User: The target is a rubrerythrin diiron-binding domain-containing protein from Candidatus Methanosuratincola: MQLGTFGAILKFASELEDAASNFYDEAAKKSSPEVQKIFSDFANASKKNKQLIERTRRMEMQEMVLEAITGIDSDNYKTDTSICAEEKKNVVKAIEIESTIKRFYEDSMGKLGFLPNVKRTLAKLAAEKQERIKRLQGL

The starting binder is a nanobody: EVQLVESGGGVVQPGGSLRLSCVASRIILRLEIVAWYRQTPGNQRDWLATILTNGRLLYADSVKGRFTVSRDNAKNTVYLQMNSLRPEDTALYYCRDFNNGYWGQGTLVTVSS

Structure prediction before any mutation:
């Protein structure tokens, strides 16, 4: 689905963080103590990210921004979030999920220069995803 | 548009070996985290192996000891060396680059006597 407004982009961002949080909550239940701790931390951080995105969307929608956006298709950012029995497969899935979300934020930043507050928020979120990827690669 | 190209598939006898290659079709696509998958008809893609940015290698239990992933940064290419092949390894093999999110079109491996 083409995401043609900043509002649609932020709504999809919220859905991505929610899906990540749900993945981490479920994967943590089947994880060794070290992995469980990290997955639980990331689930909680994704919930906070969702809240930040939703606040940012509400604040900027008051500006009645109507500028059309092209080149962002939500189908390009879908991942398999099903839980595997093998812990290592779930770690690889986590890396894929976070890489996909980071890419979505980076691509969206490139389209939202006319909304500097939104762009800054997405940059912060992309940096947090990069840090997660680094930590996941150490497991 | 296809941004990754898998190659090296073919027909081999049980016990044989093949080396698959995964290369970016555009030079600016730097391969950092690359995973190999395989798929049989009617099934989801199954994860096999991943090479991480730091060079660490992860393998699914089903292929550990038989398959090896390696990287040649100068050629921007990732390889999957498959040894001791079995008929159940018959599948379409894909690579995926996590940084850019691209899949290749796949290369067919058939293990048959």
């Amino acid at each position: 689905m083409q995401l043609g407004t900043f509002g649609a982009i932020l709504k999809f961002a919220s859905e991505l963080e929610d899906a990540a949080s749900n993945f981490y909550d479920e994967a943590a239940k089947k994880s060794s103590p070290e992995v469980q701790k990290i997955f639980s931390d990331f689930a909680n951080a994704s919930k906070k990210n969702k809240q930040l995105i939703e606040r940012t969307r509400r604040m900027e929608m008051q500006e009645m921004v109507l500028e059309a956006i092209t080149g962002i298709d939500s189908d390009n950012y879908k991942t398999d979030t099903s839980i595997c029995a093998e812990e290592k497969k779930n770690v690889v899935k986590a890396i894929e999920i976070e890489s996909t979300i980071k890419r979505f934020y980076e691509d969206s930043m490139g389209k939202l220069g006319f909304l500097p507050n939104v762009k800054r928020t997405l940059a912060k979120l992309a940096a947090e995803k990069q840090e997660r990827i680094k930590r996941l690669q150490g497991l | 548009e296809v941004q990754l190209v898998e190659s090296g598939g073919g027909v081999v006898q049980p016990g044989g070996s093949l080396r698959l290659s995964c290369v970016a079709s555009r030079i600016i696509l730097r391969l950092e985290i690359v995973a190999w998958y395989r798929q049989t008809p009617g099934n989801q893609r199954d994860w096999l192996a991943t090479i991480l940015t730091n060079g660490r290698l992860l393998y699914a239990d089903s292929v550990k000891g038989r398959f090896t992933v390696s990287r040649d940064n100068a050629k921007n290419t990732v390889y999957l060396q498959m040894n001791s092949l079995r008929p159940e390894d018959t599948a379409l093999y894909y690579c995926r680059d996590f940084n850019n999110g691209y899949w290749g079109q796949g290369t067919l491996v058939t293990v048959s006597s």

Where do they meet?

Expert: Mostly on the target's helices, around K88 to R103 and at Q137 near the C-terminus. The binder uses both CDR and framework residues, numbered sequentially along the chain. Every structure and binding outcome here is computed, not measured.

User: The binder's R56, in CDR2, hydrogen-bonds to the backbone of target Q137 and L139. Does R to E at position 56 enhance affinity over the starting design?

Expert: No, predicted affinity is greatly diminished, and no reliable pose emerges. Glutamate probably fails because it cannot donate hydrogen bonds to backbone carbonyls.

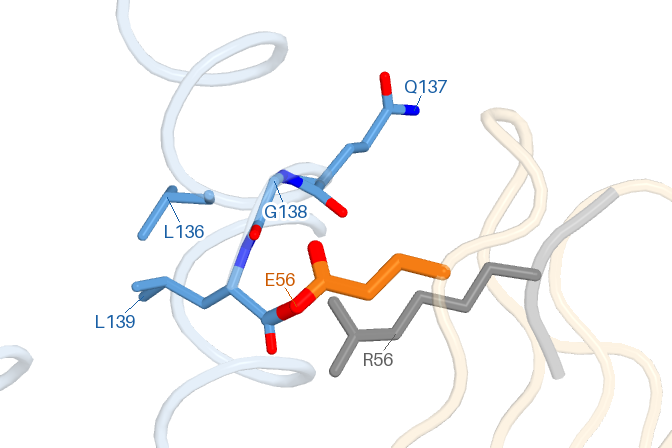
R to E at position 56 beside target L136 to L139, with the old side chain gray, the new one orange and target residues blue. Throughout, dashed lines are the polar contacts of just the one model drawn; only those that persist from model to model count as bonds in the text.

User: The binder's N100, in CDR3, grazes target R103. True or false: N to D at position 100 costs some binding.

Expert: False; predicted binding is retained. Aspartate stays just as marginal, apparently gaining little from the nearby positive charge. The starting design remains the parent, the best so far.

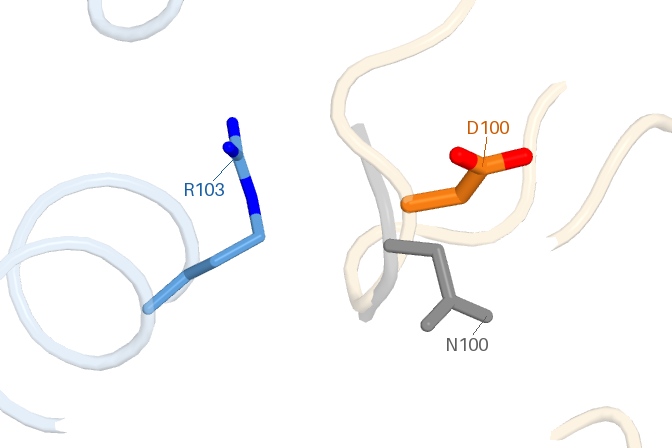
N to D at position 100, with target R103.

User: The binder's G101 also just brushes target R103. Is binding diminished by G to L at position 101?

Expert: No, it is predicted to be enhanced, and this becomes the parent. Leucine packs against target Y77 and R103, likely covering surface that glycine leaves bare. The binder's N99 also gains a backbone hydrogen bond to R103.

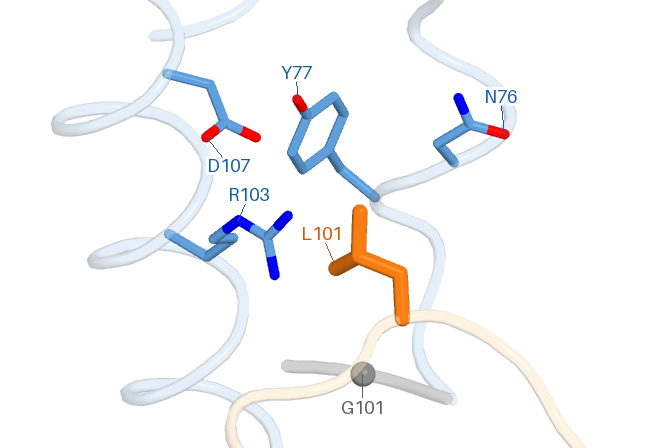
G to L at position 101, with target Y77 and R103.

User: The binder's Y59 makes a backbone hydrogen bond to target K88, and its F98 rests on V92, I95 and E96. Is Y to K at position 59, with F to V at position 98, an improvement?

Expert: No, the prediction is roughly equal, so the parent stays. K59 keeps the backbone bond, while V98 reaches only E96. New contacts elsewhere, including the binder's L58 on target V92, may compensate.

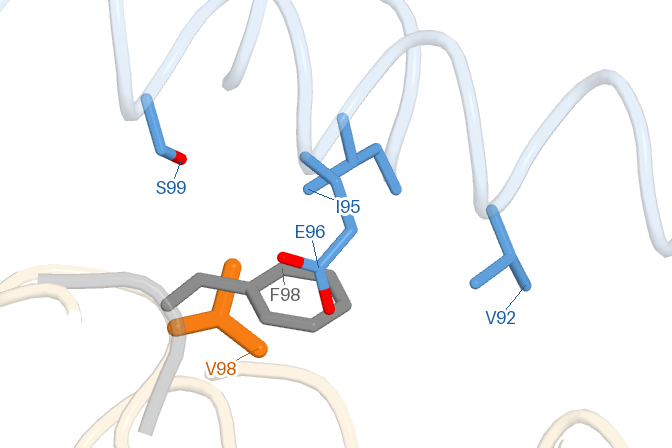
F to V at position 98, with target V92, I95 and E96.

User: In the parent, CDR1's I33 lies against target Q137. Is I to E at position 33 expected to increase affinity?

Expert: No, a large decrease is expected, with no dependable pose. Burying a charge where a hydrophobic side chain fits is probably costly.

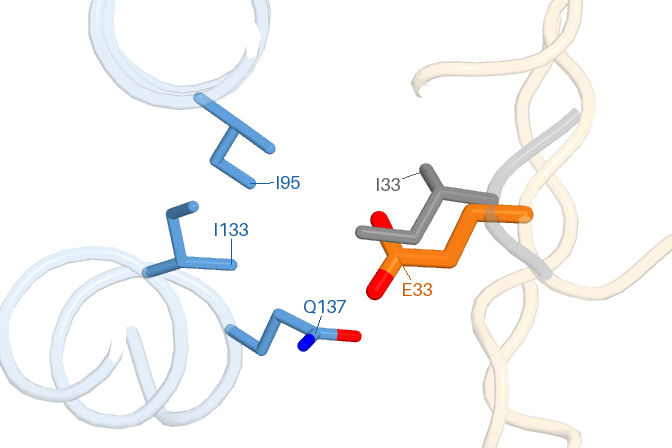
I to E at position 33, laid onto the parent's pose, with target I95, I133 and Q137.

User: Back to the binder's F98, on target V92, I95 and E96. Does F to L at position 98 enhance affinity?

Expert: Yes, predicted affinity is enhanced, making this the parent. Leucine keeps I95 and E96 and makes a backbone hydrogen bond to target S99, which the binder's L101 now packs against too. Although contacts with K88 and R103 are lost, the smaller side chain may seat CDR3 better.

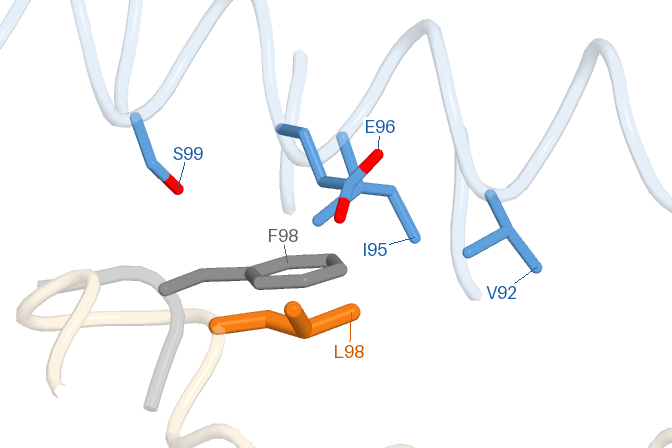
F to L at position 98, with target V92, I95, E96 and S99.

User: The binder's T53 hydrogen-bonds to target Q137 through backbone and side chain, and its N99 skims target S99 and I133. True or false: T to S at position 53, with N to L at position 99, costs binding.

Expert: False; the variant is predicted to gain binding, and both mutations carry forward. S53 keeps both bonds, L99 packs on I133, and the binder's N54 gains a bond to Q137's backbone. The hydrophobic contact plausibly helps, but neither mutation is tested alone.

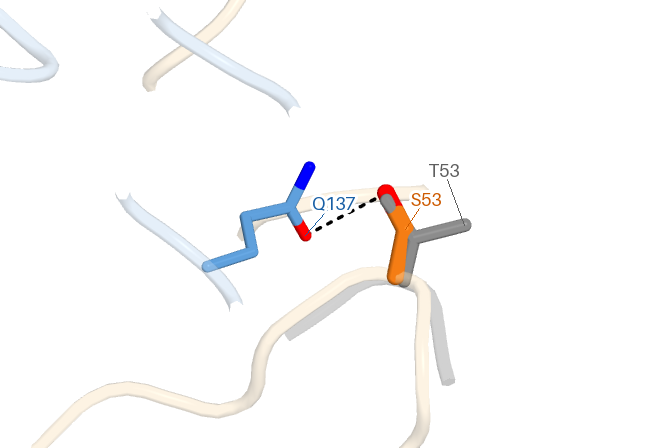
T to S at position 53, with target Q137.

User: The binder's T50 barely reaches target V92, and its R96 forms a salt bridge with target E96. Is binding diminished by T to I at position 50 with R to Y at position 96?

Expert: No, predicted binding is about the same, and the parent stands. I50 packs on V92, and Y96 packs on and hydrogen-bonds to E96. These may offset losing the salt bridge and the binder's Y37 bond to E96.

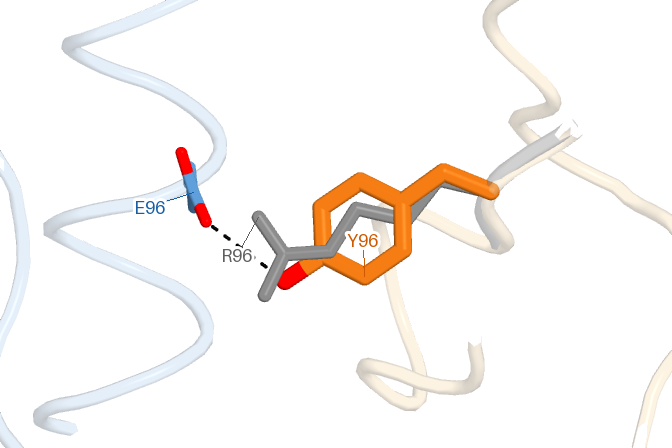
R to Y at position 96, with target E96.

User: The binder's N54 bonds to the backbone of target Q137. Is N to Y at position 54 an improvement?

Expert: No, a predicted step backward. Tyrosine hardly meets Q137, probably being too long to reproduce that bond, and a new one from the binder's R56 to target G138's backbone seems not to make up for it.

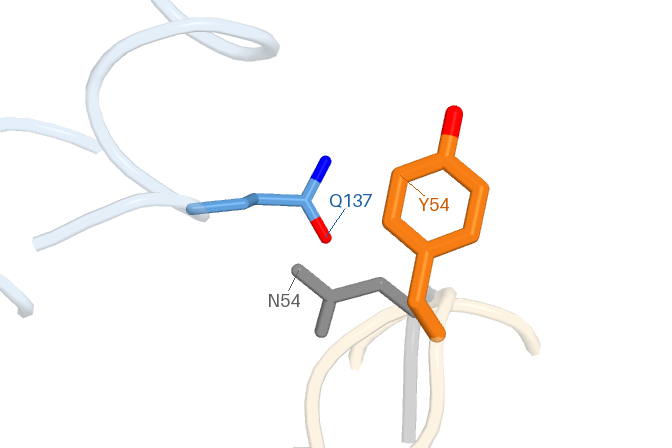
N to Y at position 54, with target Q137.

User: Besides its two backbone partners, the binder's R56 now packs on target L139. Is R to I at position 56 expected to increase affinity?

Expert: No, a large decrease is expected. Isoleucine only brushes Q137. Taken with the glutamate variant, this suggests the position needs arginine's reach and hydrogen-bond donors.

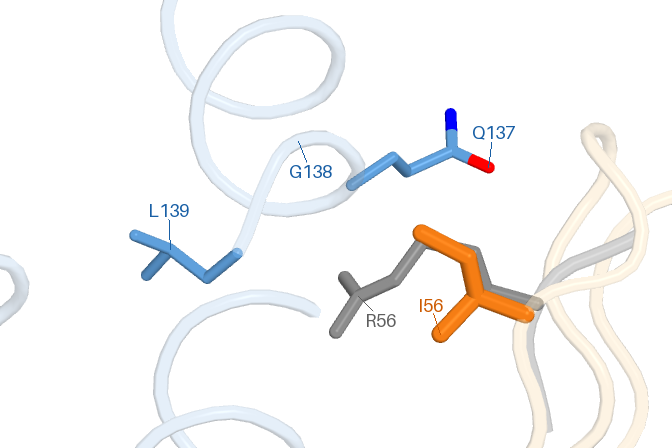
R to I at position 56, with target Q137, G138 and L139.

User: The binder's S53 bonds twice to target Q137, and its L98 sits on I95 and E96. Does S to A at position 53, with L to S at position 98, enhance affinity?

Expert: No, predicted affinity is sharply diminished. A53 keeps only the backbone bond. S98 trades its packing for a hydrogen bond to E96, while the binder's Y37 loses its own. Either mutation could be responsible.

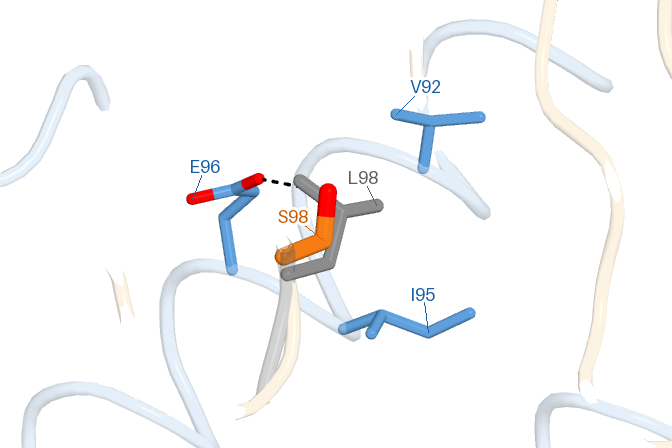
L to S at position 98, with target V92, I95 and E96.

User: The binder's L101 now lies on target S99 and T100. True or false: L to D at position 101 costs binding.

Expert: True, much of the predicted binding is lost. Aspartate gives up that packing and scarcely contacts target R103. Nonpolar bulk seems to matter more here than complementary charge.

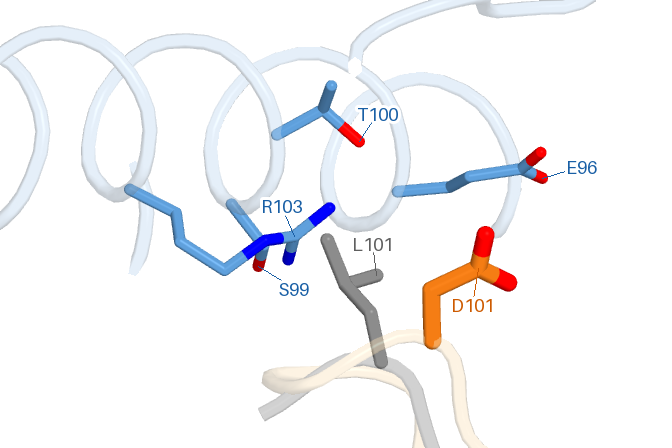
L to D at position 101, with target S99, T100 and R103.

User: Again, the binder's T50 grazes target V92 and its S53 bonds to Q137. Is binding diminished by T to I at position 50 with S to D at position 53?

Expert: Yes, the prediction is weaker. I50 packs on V92 and the binder's N100 gains a bond to target R103, but D53 loses the side-chain bond to Q137. Aspartate is the likelier cause, since I50 also appears in a neutral variant, though neither is isolated.

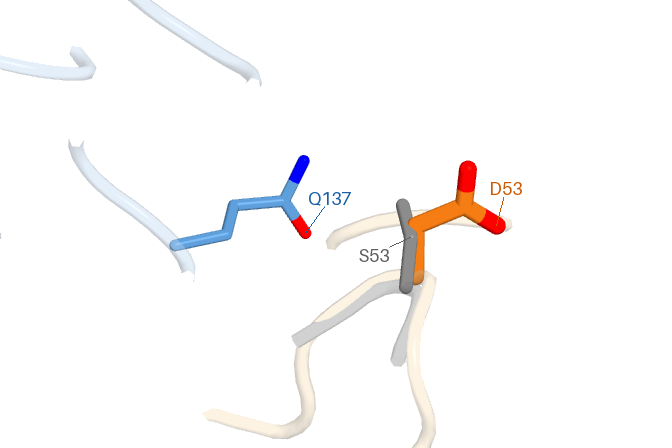
S to D at position 53, with target Q137.

User: The binder's L52 packs against target Q137, and its L58 lightly touches K88 and V92. Is L to H at position 52, with L to E at position 58, an improvement?

Expert: No, a large predicted step backward, without a trustworthy pose. Making both leucines polar may disrupt CDR2's packing, but their effects cannot be separated.

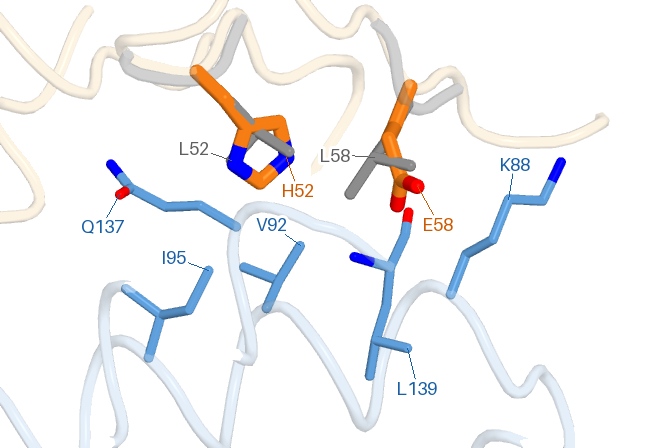
L to H at position 52 and L to E at position 58, with target K88, V92 and Q137.

User: Is T to N at position 50, at that faint contact with target V92, expected to increase affinity?

Expert: No, a large decrease is expected. Asparagine touches V92 just as faintly, so that contact doesn't explain it. The binder's N54 loses its bond to Q137, hinting that CDR2 shifts.

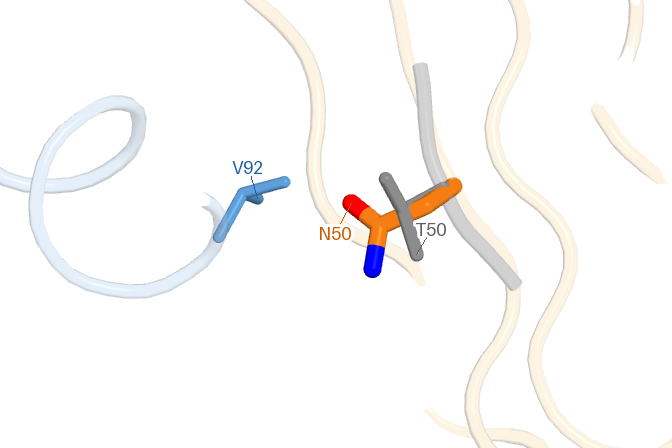
T to N at position 50, with target V92.

User: From the same threonine beside target V92, does T to F at position 50 enhance affinity?

Expert: No, predicted affinity is greatly diminished. Phenylalanine packs on V92 and I95, and the binder's Y59 regains its backbone bond to K88, yet N54 again loses its bond to Q137. A compact, beta-branched residue such as threonine or isoleucine may hold CDR2 in place.

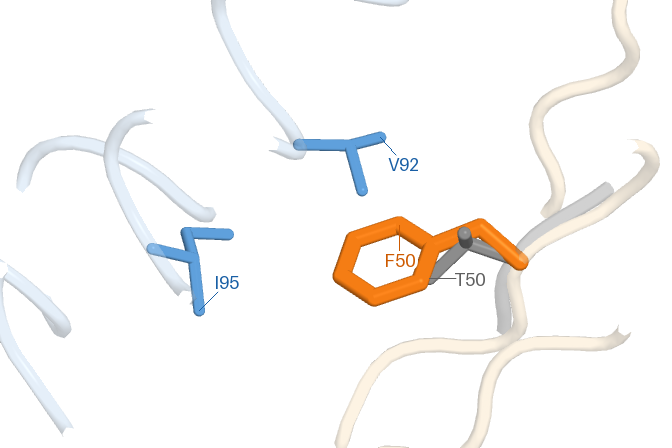
T to F at position 50, with target V92 and I95.

User: Which design is best overall?

Expert: The one carrying T to S at position 53, F to L at position 98, N to L at position 99 and G to L at position 101. It is predicted to bind far better than the start, with a confidently modelled interface: EVQLVESGGGVVQPGGSLRLSCVASRIILRLEIVAWYRQTPGNQRDWLATILSNGRLLYADSVKGRFTVSRDNAKNTVYLQMNSLRPEDTALYYCRDLLNLYWGQGTLVTVSS

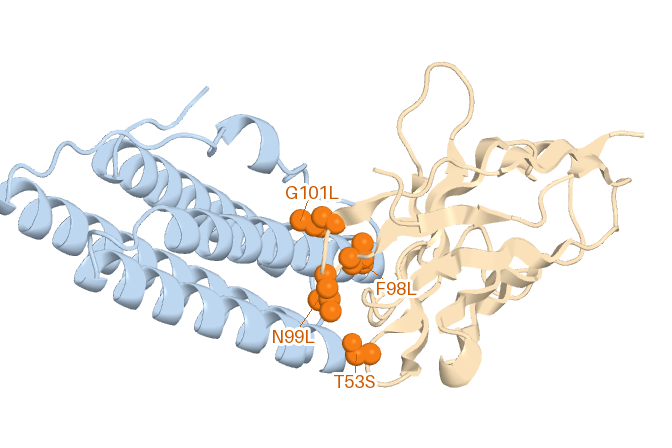
The final complex, with the target pale blue, the binder pale orange and side chains that differ from the start as orange spheres.

User: What does this target want from a binder?

Expert: The predictions favor hydrogen bonds to the target's C-terminal end from the binder's R56, N54 and a small hydroxyl side chain at 53, with I33 and L52 packed against target Q137. In CDR3 they favor leucines: 98 on target I95 and E96, 99 on I133, and 101 on S99 and T100.

Target E96 pairs with the binder's R96 and Y37, though tyrosine at 96 is tolerated alongside I50. The framework's W47 covers target K88, K89 and V92, and its D46 forms a salt bridge with K89, but neither is varied.

The predictions disfavor acidic residues at binder positions 33, 56 and 101, isoleucine at 56, tyrosine at 54, and asparagine or phenylalanine at 50. Extra packing appears not to pay when it disturbs the hydrogen bonds around target Q137.